The target is a DUF1273 family protein from Lachnospiraceae.

Target sequence: MKMCVTGHRPNKLYGYDLTDDRWIALKEDFKQILIENKCDEAITGMALGVDTIFAYAVLELKEDGHDIKLHCAVPCRNFSGKWNIYDRVKYRNIISLADTVKLVSDEEYKPYLMQKRNEYMVDHSDKVIAVWDGSKSGTKNCIDYAKKVGKDIIFVQP

Starting minibinder sequence: NNREALMERIFGDRPDSPEYRRLVQEAVDLFSQLFRLRRRMSDPAARRRYRRLNARYQALVARLARMEQ

In silico complex, binder last:
Amino acid sequence: MKMCVTGHRPNKLYGYDLTDDRWIALKEDFKQILIENKCDEAITGMALGVDTIFAYAVLELKEDGHDIKLHCAVPCRNFSGKWNIYDRVKYRNIISLADTVKLVSDEEYKPYLMQKRNEYMVDHSDKVIAVWDGSKSGTKNCIDYAKKVGKDIIFVQP
Amino acid sequence: NNREALMERIFGDRPDSPEYRRLVQEAVDLFSQLFRLRRRMSDPAARRRYRRLNARYQALVARLARMEQ
Repeated sequence: MKMCVTGHRPNKLYGYDLTDDRWIALKEDFKQILIENKCDEAITGMALGVDTIFAYAVLELKEDGHDIKLHCAVPCRNFSGKWNIYDRVKYRNIISLADTVKLVSDEEYKPYLMQKRNEYMVDHSDKVIAVWDGSKSGTKNCIDYAKKVGKDIIFVQP
Repeated sequence: NNREALMERIFGDRPDSPEYRRLVQEAVDLFSQLFRLRRRMSDPAARRRYRRLNARYQALVARLARMEQ
């Protein structure tokens, strides 16, 4: 079972402090979903917020002895380049611990590359986990693509 | 298929020095330990180790931030 995640940026959910209890609860929800679906490969898009907490959910399952691989879908060159140092350290940490990493587009940041990364993740997954508040967003764009190509979606209430 | 070349494209070049790369790796390693310790904060020994390592981590991140200016 291959699964990817899509969800909101920190400012639309629980903020930039990933030690917030709401982020921790979401991480535990992800672990339960991955176990229940017998996921053997999890794909993160490497964005701040949902993508990052999902990556750490997978890394915790690996540390606990679960047979699950982490695949990082990096949308473009220097994707973390304007992030603060704390977020860049987490980004590097996740990439260093991942089983595989894909640079989806070998070019500098452009907004449309985020959707290309979304489509890559959906195309390589059997199911999509969506953390979505119902609003128009990049998350909605990923959900719409998943429906278009016939992938099952598991919705997680934020 | 060169992992080093891929990582360079992903992370960028700022700053690009052996010292920066070494310190970033140390910060990454400290963060990994802090992340694991946060799962055991009910244990007083884990809390003490967390506080010690977090002090080192914060100082190192501040140093890295200065090197990036």

All structures and binding outcomes described here come from computational prediction, not from measurement.

## Variant 1: Phe11Glu

Phe11Glu, in the binder's first helix, is computed to be strongly unfavorable relative to the starting parent sequence. The phenylalanine ring rests against target Tyr91, Arg92 and Ile95. Glutamate keeps only Arg92, with which it forms a salt bridge. The ion pair probably cannot repay the cost of placing a charge beside a largely nonpolar patch.

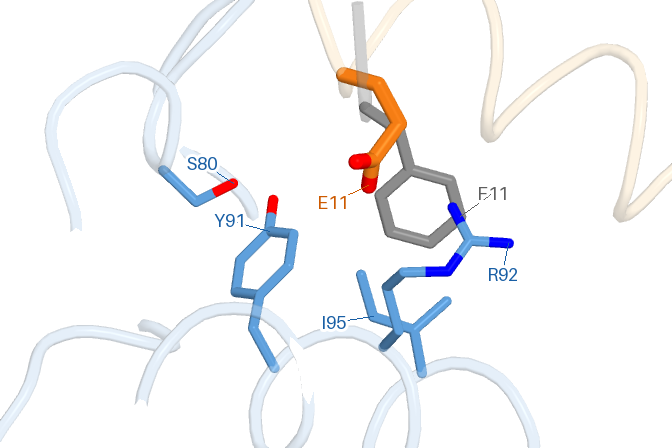
Phe11Glu, with the old side chain in gray, the new one in orange, and target Ser80, Tyr91, Arg92 and Ile95 in blue. Only one of the repeated predictions is pictured each time, with dashes for its possible hydrogen bonds; the text follows the consensus of the predictions, so the two can differ.

## Variant 2: Ala27Val

In the second helix, Ala27Val underperforms the parent sequence in silico. Alanine only grazes target Val89, whereas valine packs against it, but binder Arg39 loses its salt bridge to target Glu63. Valine's lower helix propensity, or a small shift of the helix, may outweigh the added contact.

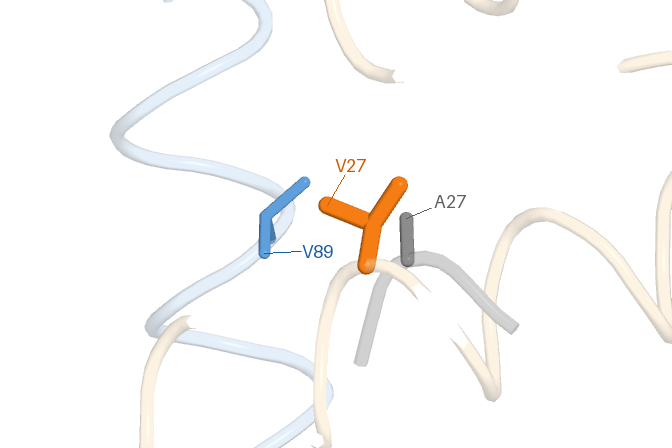
Ala27Val beside target Val89.

## Variant 3: Arg39Ala

Arg39Ala is computed to be unfavorable. From the second helix, arginine forms salt bridges with target Glu60, Glu63 and Asp64, despite the nearby positive charge of target Lys31. Alanine makes no lasting contact, and the binder settles into an altered pose. Leaving the acidic cluster without this partner is the likely cost.

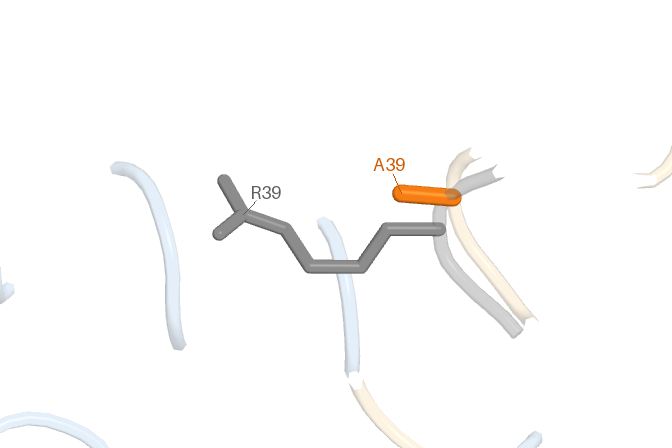
Arg39Ala, with the old binder superimposed on the new pose and no target residue near enough to draw.

## Variant 4: Ser32Leu

The second-helix change Ser32Leu underperforms in silico. Serine's hydrogen bond to target Asn93 gives way to nonpolar contact with target Leu97. Farther along, binder Arg36 leaves target Glu63 and binder Arg39 loses its salt bridge to target Glu60, suggesting that bulk here disturbs the seating of the helix.

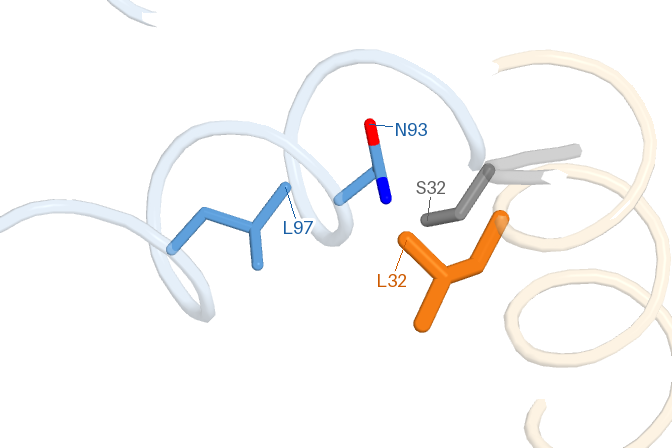
Ser32Leu with target Asn93 and Leu97.

## Variant 5: Phe35Met

Phe35Met, also in the second helix, is computed to be neutral and is not retained. Methionine preserves the ring's contacts with target Lys27 and Tyr56 and exchanges target Glu60 for Ile24. Elsewhere, gains such as binder Tyr20 against target Arg92 accompany losses such as the hydrogen bond from binder Ser32. A flexible hydrophobic chain appears to be an adequate substitute.

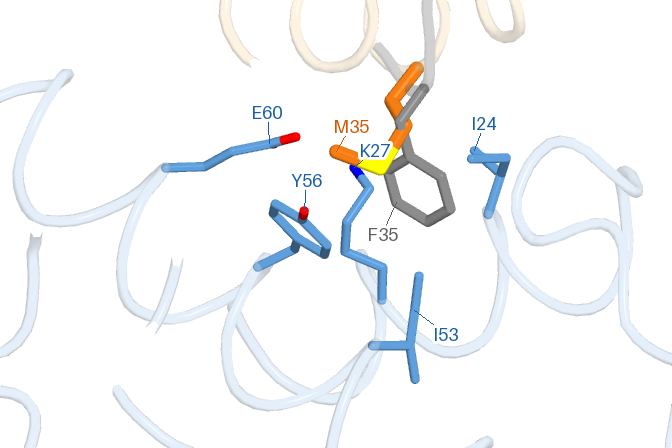
Phe35Met among target Ile24, Lys27, Tyr56 and Glu60, with the old binder overlaid on the new pose.

## Variant 6: Glu68Phe

Near the end of the third helix, Glu68Phe is computed to be unfavorable. Glutamate pairs with target Arg88, while phenylalanine finds no stable partner. The change removes a salt bridge and presumably leaves a hydrophobic ring exposed to solvent.

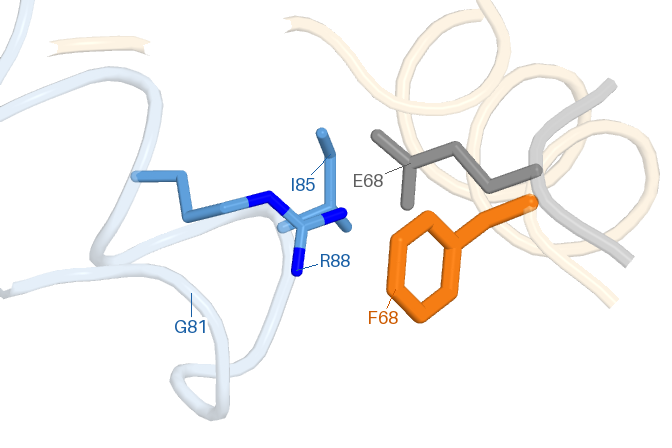
Glu68Phe near target Gly81, Ile85 and Arg88.

## Variant 7: Positions 10, 27, 32 and 68

Together, Ile10Leu, Ala27Lys, Ser32Asp and Glu68Val greatly underperform in silico. In the parent sequence, Ile10 lies against target Val74 and Tyr91, and the other three residues face target Val89, Asn93 and Arg88, respectively. The variant has no reliably predicted binding mode, so contacts cannot apportion the blame.

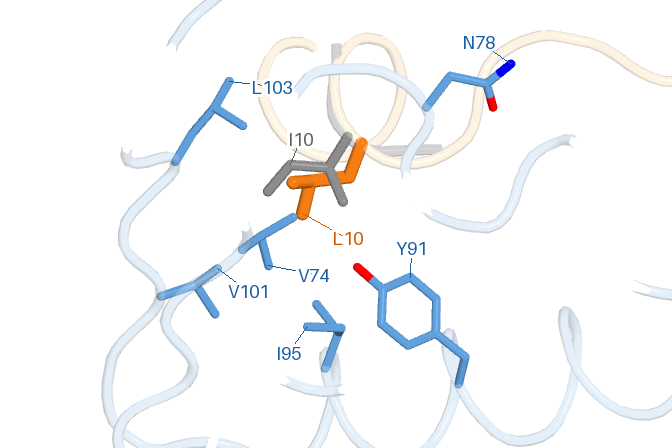
Ile10Leu amid target Val74, Asn78, Tyr91 and Leu103.

## Variant 8: Val61Trp

Val61Trp, in the third helix, is computed to be highly unfavorable. Valine fits against target Ile85 and Tyr86, but with tryptophan the binder can no longer be placed with confidence. The indole is plausibly too large for the space between the helices.

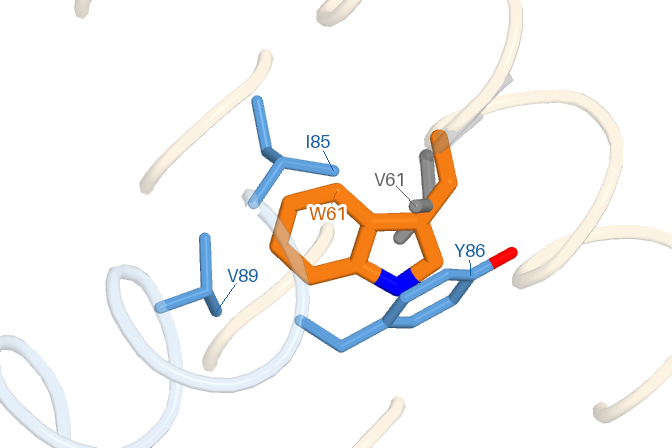
Val61Trp with target Ile85, Tyr86 and Val89.

## Variant 9: Ser32Gly

Ser32Gly outperforms the parent sequence in silico and is carried forward. Glycine gives up the hydrogen bond to target Asn93 and scarcely meets that residue, so the contacts alone do not explain the gain. Given the result with leucine, one reading is that small size matters more here than hydrogen bonding.

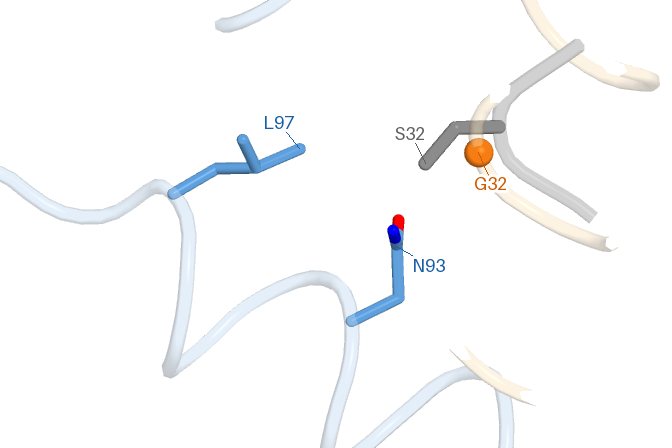
Ser32Gly beside target Asn93 and Leu97.

## Variant 10: Positions 13, 31, 57 and 61

Against the new parent sequence, the combination of Asp13Glu, Phe31Ile, Tyr57Leu and Val61Leu is computed to be strongly unfavorable. Binder loop residue 13 loses its salt bridge to target Arg92. Binder Leu57 only brushes target Tyr86, where tyrosine packs firmly, and binder Gln58 loses its hydrogen bond to the same residue. Binder positions 31 and 61 stay engaged, which points tentatively to these losses as the cause.

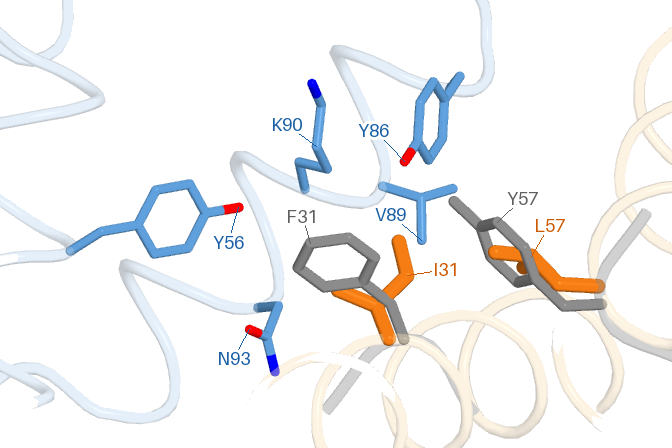
Phe31Ile and Tyr57Leu with target Tyr56, Tyr86, Val89, Lys90 and Asn93.

## Variant 11: Positions 11, 28, 31 and 61

A variant bearing Phe11Ala, Val28Asp, Phe31Asp and Val61Ile roughly matches the parent sequence in silico and is not adopted. Alanine forfeits the ring's packing on target Tyr91, Arg92 and Ile95. Binder Asp28 and Asp31 form salt bridges with target Arg92 and Lys90, respectively, and both residues hydrogen-bond to target Asn93. Isoleucine keeps valine's partners. The new polar contacts may offset the lost hydrophobic surface.

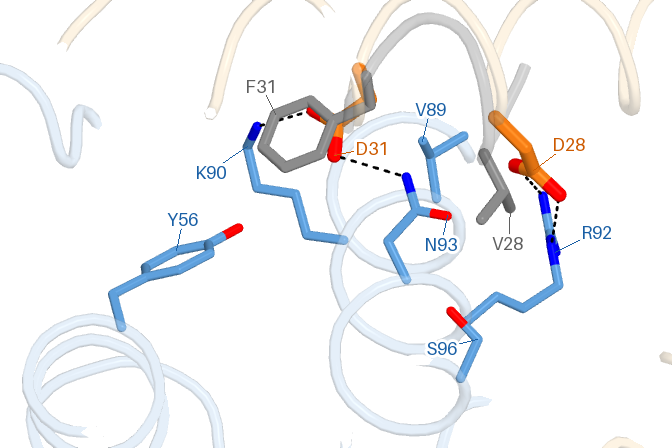
Phe31Asp and Val28Asp near target Val89, Lys90, Arg92 and Asn93.

## Variant 12: Positions 9, 35, 39 and 58

Arg9Asn, Phe35Met, Arg39Ala and Gln58Lys jointly underperform by a wide margin in silico. Removing the two arginines breaks the salt bridges to target Asp106, Glu60, Glu63 and Asp64, and lysine does not reproduce glutamine's hydrogen bond to target Tyr86. Methionine still lies on target Tyr56, and binder Arg36 now reaches target Glu60 and Asp64, apparently without making up the deficit.

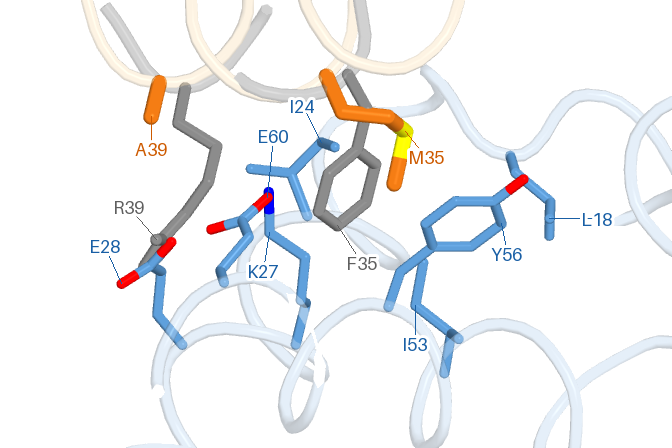
Phe35Met and Arg39Ala with target Ile24, Lys27, Glu28, Tyr56 and Glu60, the old binder superimposed on the new pose.

## Variant 13: Positions 31, 39, 58 and 61

The set Phe31Glu, Arg39Gln, Gln58Glu and Val61Leu is computed to be very unfavorable. Binder Glu31 merely skims the surface that phenylalanine covers, Gln39 disengages from the target's acidic cluster, and Glu58 lets go of target Tyr86. Leucine adds contact with target Val89. With several anchors weakened at once, no single change can be held responsible.

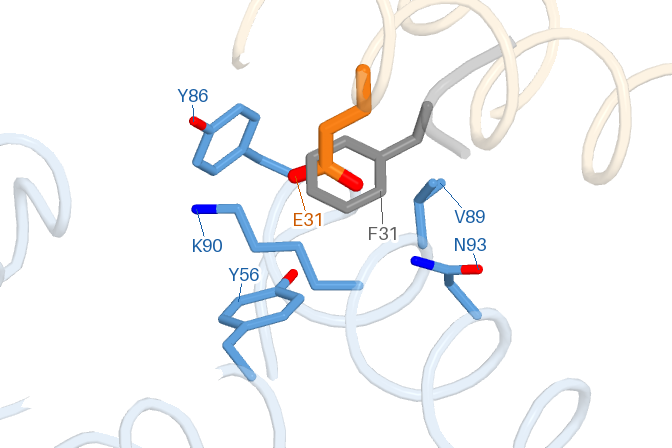
Phe31Glu with target Tyr56, Tyr86, Val89, Lys90 and Asn93.

## Variant 14: Phe31Asp

On its own, Phe31Asp underperforms in silico. The second-helix ring spans target Tyr56, Val89, Lys90 and Asn93. Aspartate gains a salt bridge to Lys90 and a hydrogen bond to Asn93 but no longer reaches Tyr56, and binder Tyr20, Val28 and Leu64 also lose contacts. Broad packing seems worth more than these polar bonds, although variant 11 shows that accompanying changes can absorb the penalty.

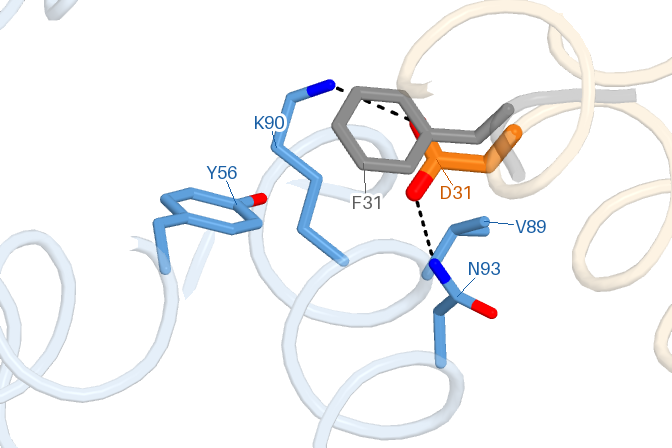
Phe31Asp facing target Tyr56, Val89, Lys90 and Asn93.

## Variant 15: Positions 27, 28, 35 and 68

Combining Ala27Leu, Val28Met, Phe35Pro and Glu68Gln is computed to be severely unfavorable, and no dependable model of the complex results. Proline may distort the second helix where it meets target Tyr56 and Glu60. The larger side chains at binder positions 27 and 28 could also crowd target Val89, and glutamine lacks the charge that pairs with target Arg88.

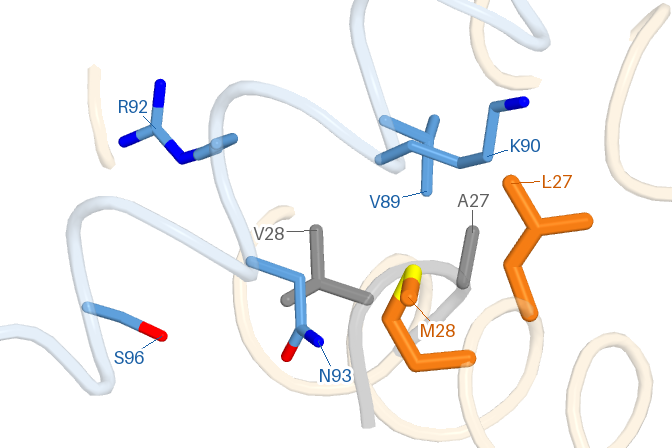
Val28Met and Ala27Leu near target Val89, Arg92 and Asn93.

## Variant 16: Positions 7, 28, 35 and 39

With Met7Leu, Val28Thr, Phe35Asn and Arg39Lys, the binder greatly underperforms in silico, and its position on the target becomes uncertain. Threonine and asparagine bring polar groups to sites that pack against target Val89 and Tyr56, respectively. Leucine and lysine alter the shapes offered to target Ile95 and the acidic cluster. Any of these could contribute.

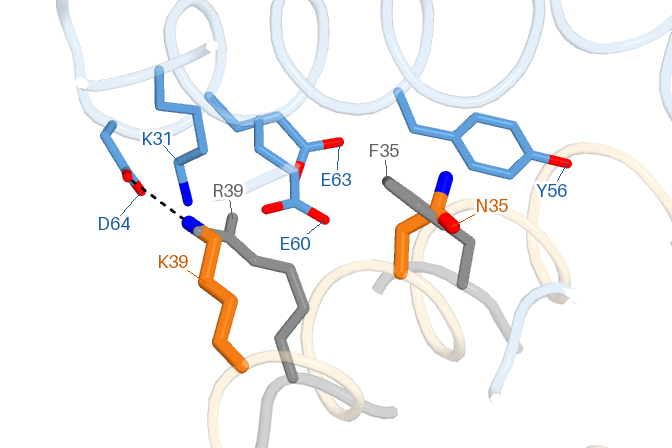
Arg39Lys and Phe35Asn with target Lys31, Tyr56, Glu60, Glu63 and Asp64.

## Variant 17: Positions 6, 11, 24 and 61

Leu6Phe, Phe11Tyr, Val24Met and Val61Ile are together computed to be favorable, and all four enter the parent sequence. Each larger side chain keeps its predecessor's partners: binder Phe6 lies on target Val101 and Leu103, Tyr11 on target Tyr91, Arg92 and Ile95, and Ile61 on target Ile85 and Tyr86. Binder Met24 holds target Arg92 and extends to Ile85. The backbone hydrogen bond with target Asn78 moves from binder Ile10 to Arg9, while binder Met7 leaves target Val101. Fuller packing is a plausible explanation, but the credit belongs to the set.

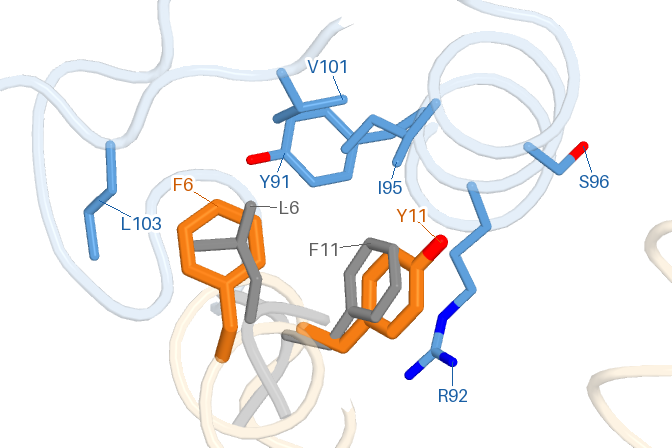
Phe11Tyr and Leu6Phe with target Tyr91, Arg92, Ile95, Val101 and Leu103.

## Variant 18: Arg9Lys

Arg9Lys, in the first helix, performs on a par with the updated parent sequence in silico and is not kept. Lysine maintains the salt bridge to target Asp106, the backbone hydrogen bond to target Asn78 and the packing on target Arg77, while adding contact with target Leu103. Either cation seems to serve.

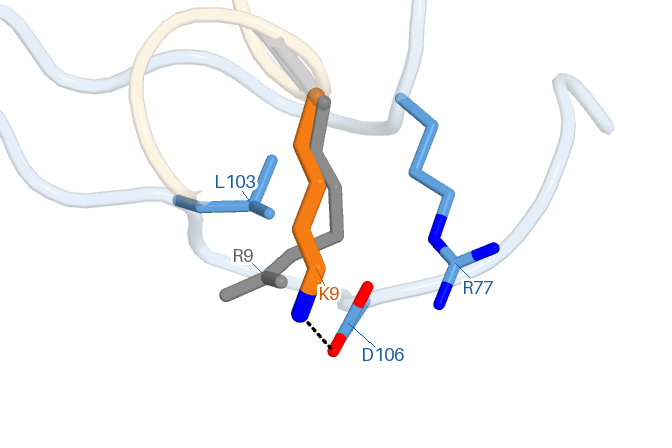
Arg9Lys beside target Arg77, Leu103 and Asp106.

## Variant 19: Leu23Val

The computed effect of Leu23Val is negligible, and the parent sequence stands. Neither side chain engages the target consistently from this second-helix site, which probably explains the tolerance. The neighboring binder Met24 shifts from target Ile85 to Val89.

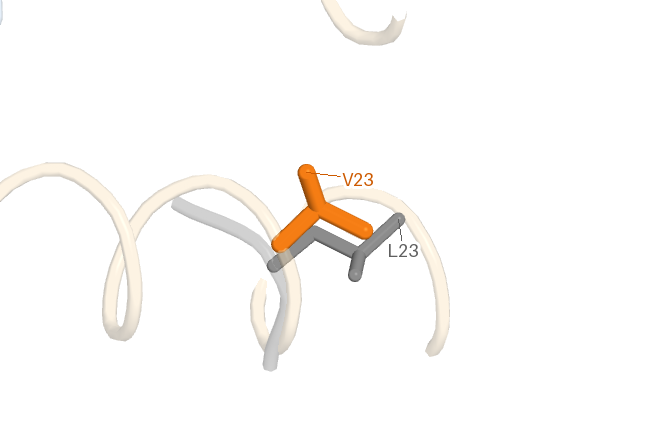
Leu23Val, with no target residue close enough to be shown.

## The resulting design

The best design is variant 17, which carries Leu6Phe, Phe11Tyr, Val24Met, Ser32Gly and Val61Ile. It far outperforms the starting sequence in silico, and its interface is predicted with confidence.

Final sequence: NNREAFMERIYGDRPDSPEYRRLMQEAVDLFGQLFRLRRRMSDPAARRRYRRLNARYQALIARLARMEQ

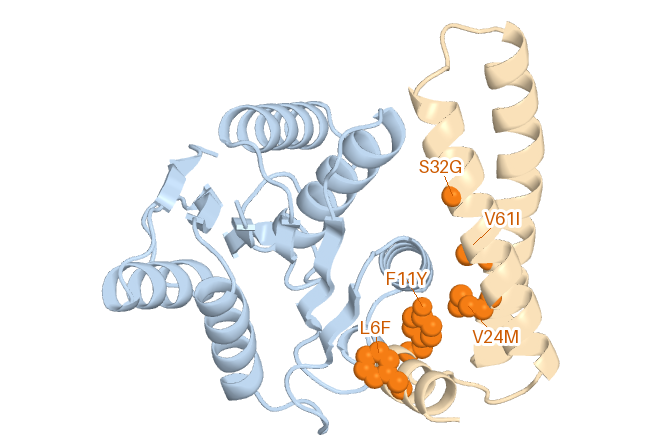
The whole final complex, with the target in pale blue, the binder in pale orange, and side chains that differ from the start as orange spheres.

## What the target asks of a binder

The predictions favor hydrophobic packing from all three binder helices around the target helix that runs through Ile85 to Ile95. Aromatic residues suit binder positions 11, 31 and 57, although the rings at 11 and 31 can be traded away without net loss in one combination. Position 61 takes valine or isoleucine, and position 35, against target Tyr56, takes phenylalanine or methionine. Modest enlargement at binder positions 6, 11, 24 and 61 is favored as a group. Small residues are preferred at two sites on the second helix: alanine at 27 and glycine at 32.

Around this core, the predictions favor complementary polar groups: binder Arg39 for target Glu60, Glu63 and Asp64, binder Glu68 for target Arg88, and arginine or lysine at binder position 9 for target Asp106. The bonds from binder Asp13 to target Arg92 and from binder Gln58 to target Tyr86 also appear worth keeping, though neither is tested alone. The changes to avoid are added bulk at binder positions 27 and 32, tryptophan at 61, a lone acidic replacement for the ring at 11 or 31, loss of the charge at 39 or 68, and probably proline within the second helix.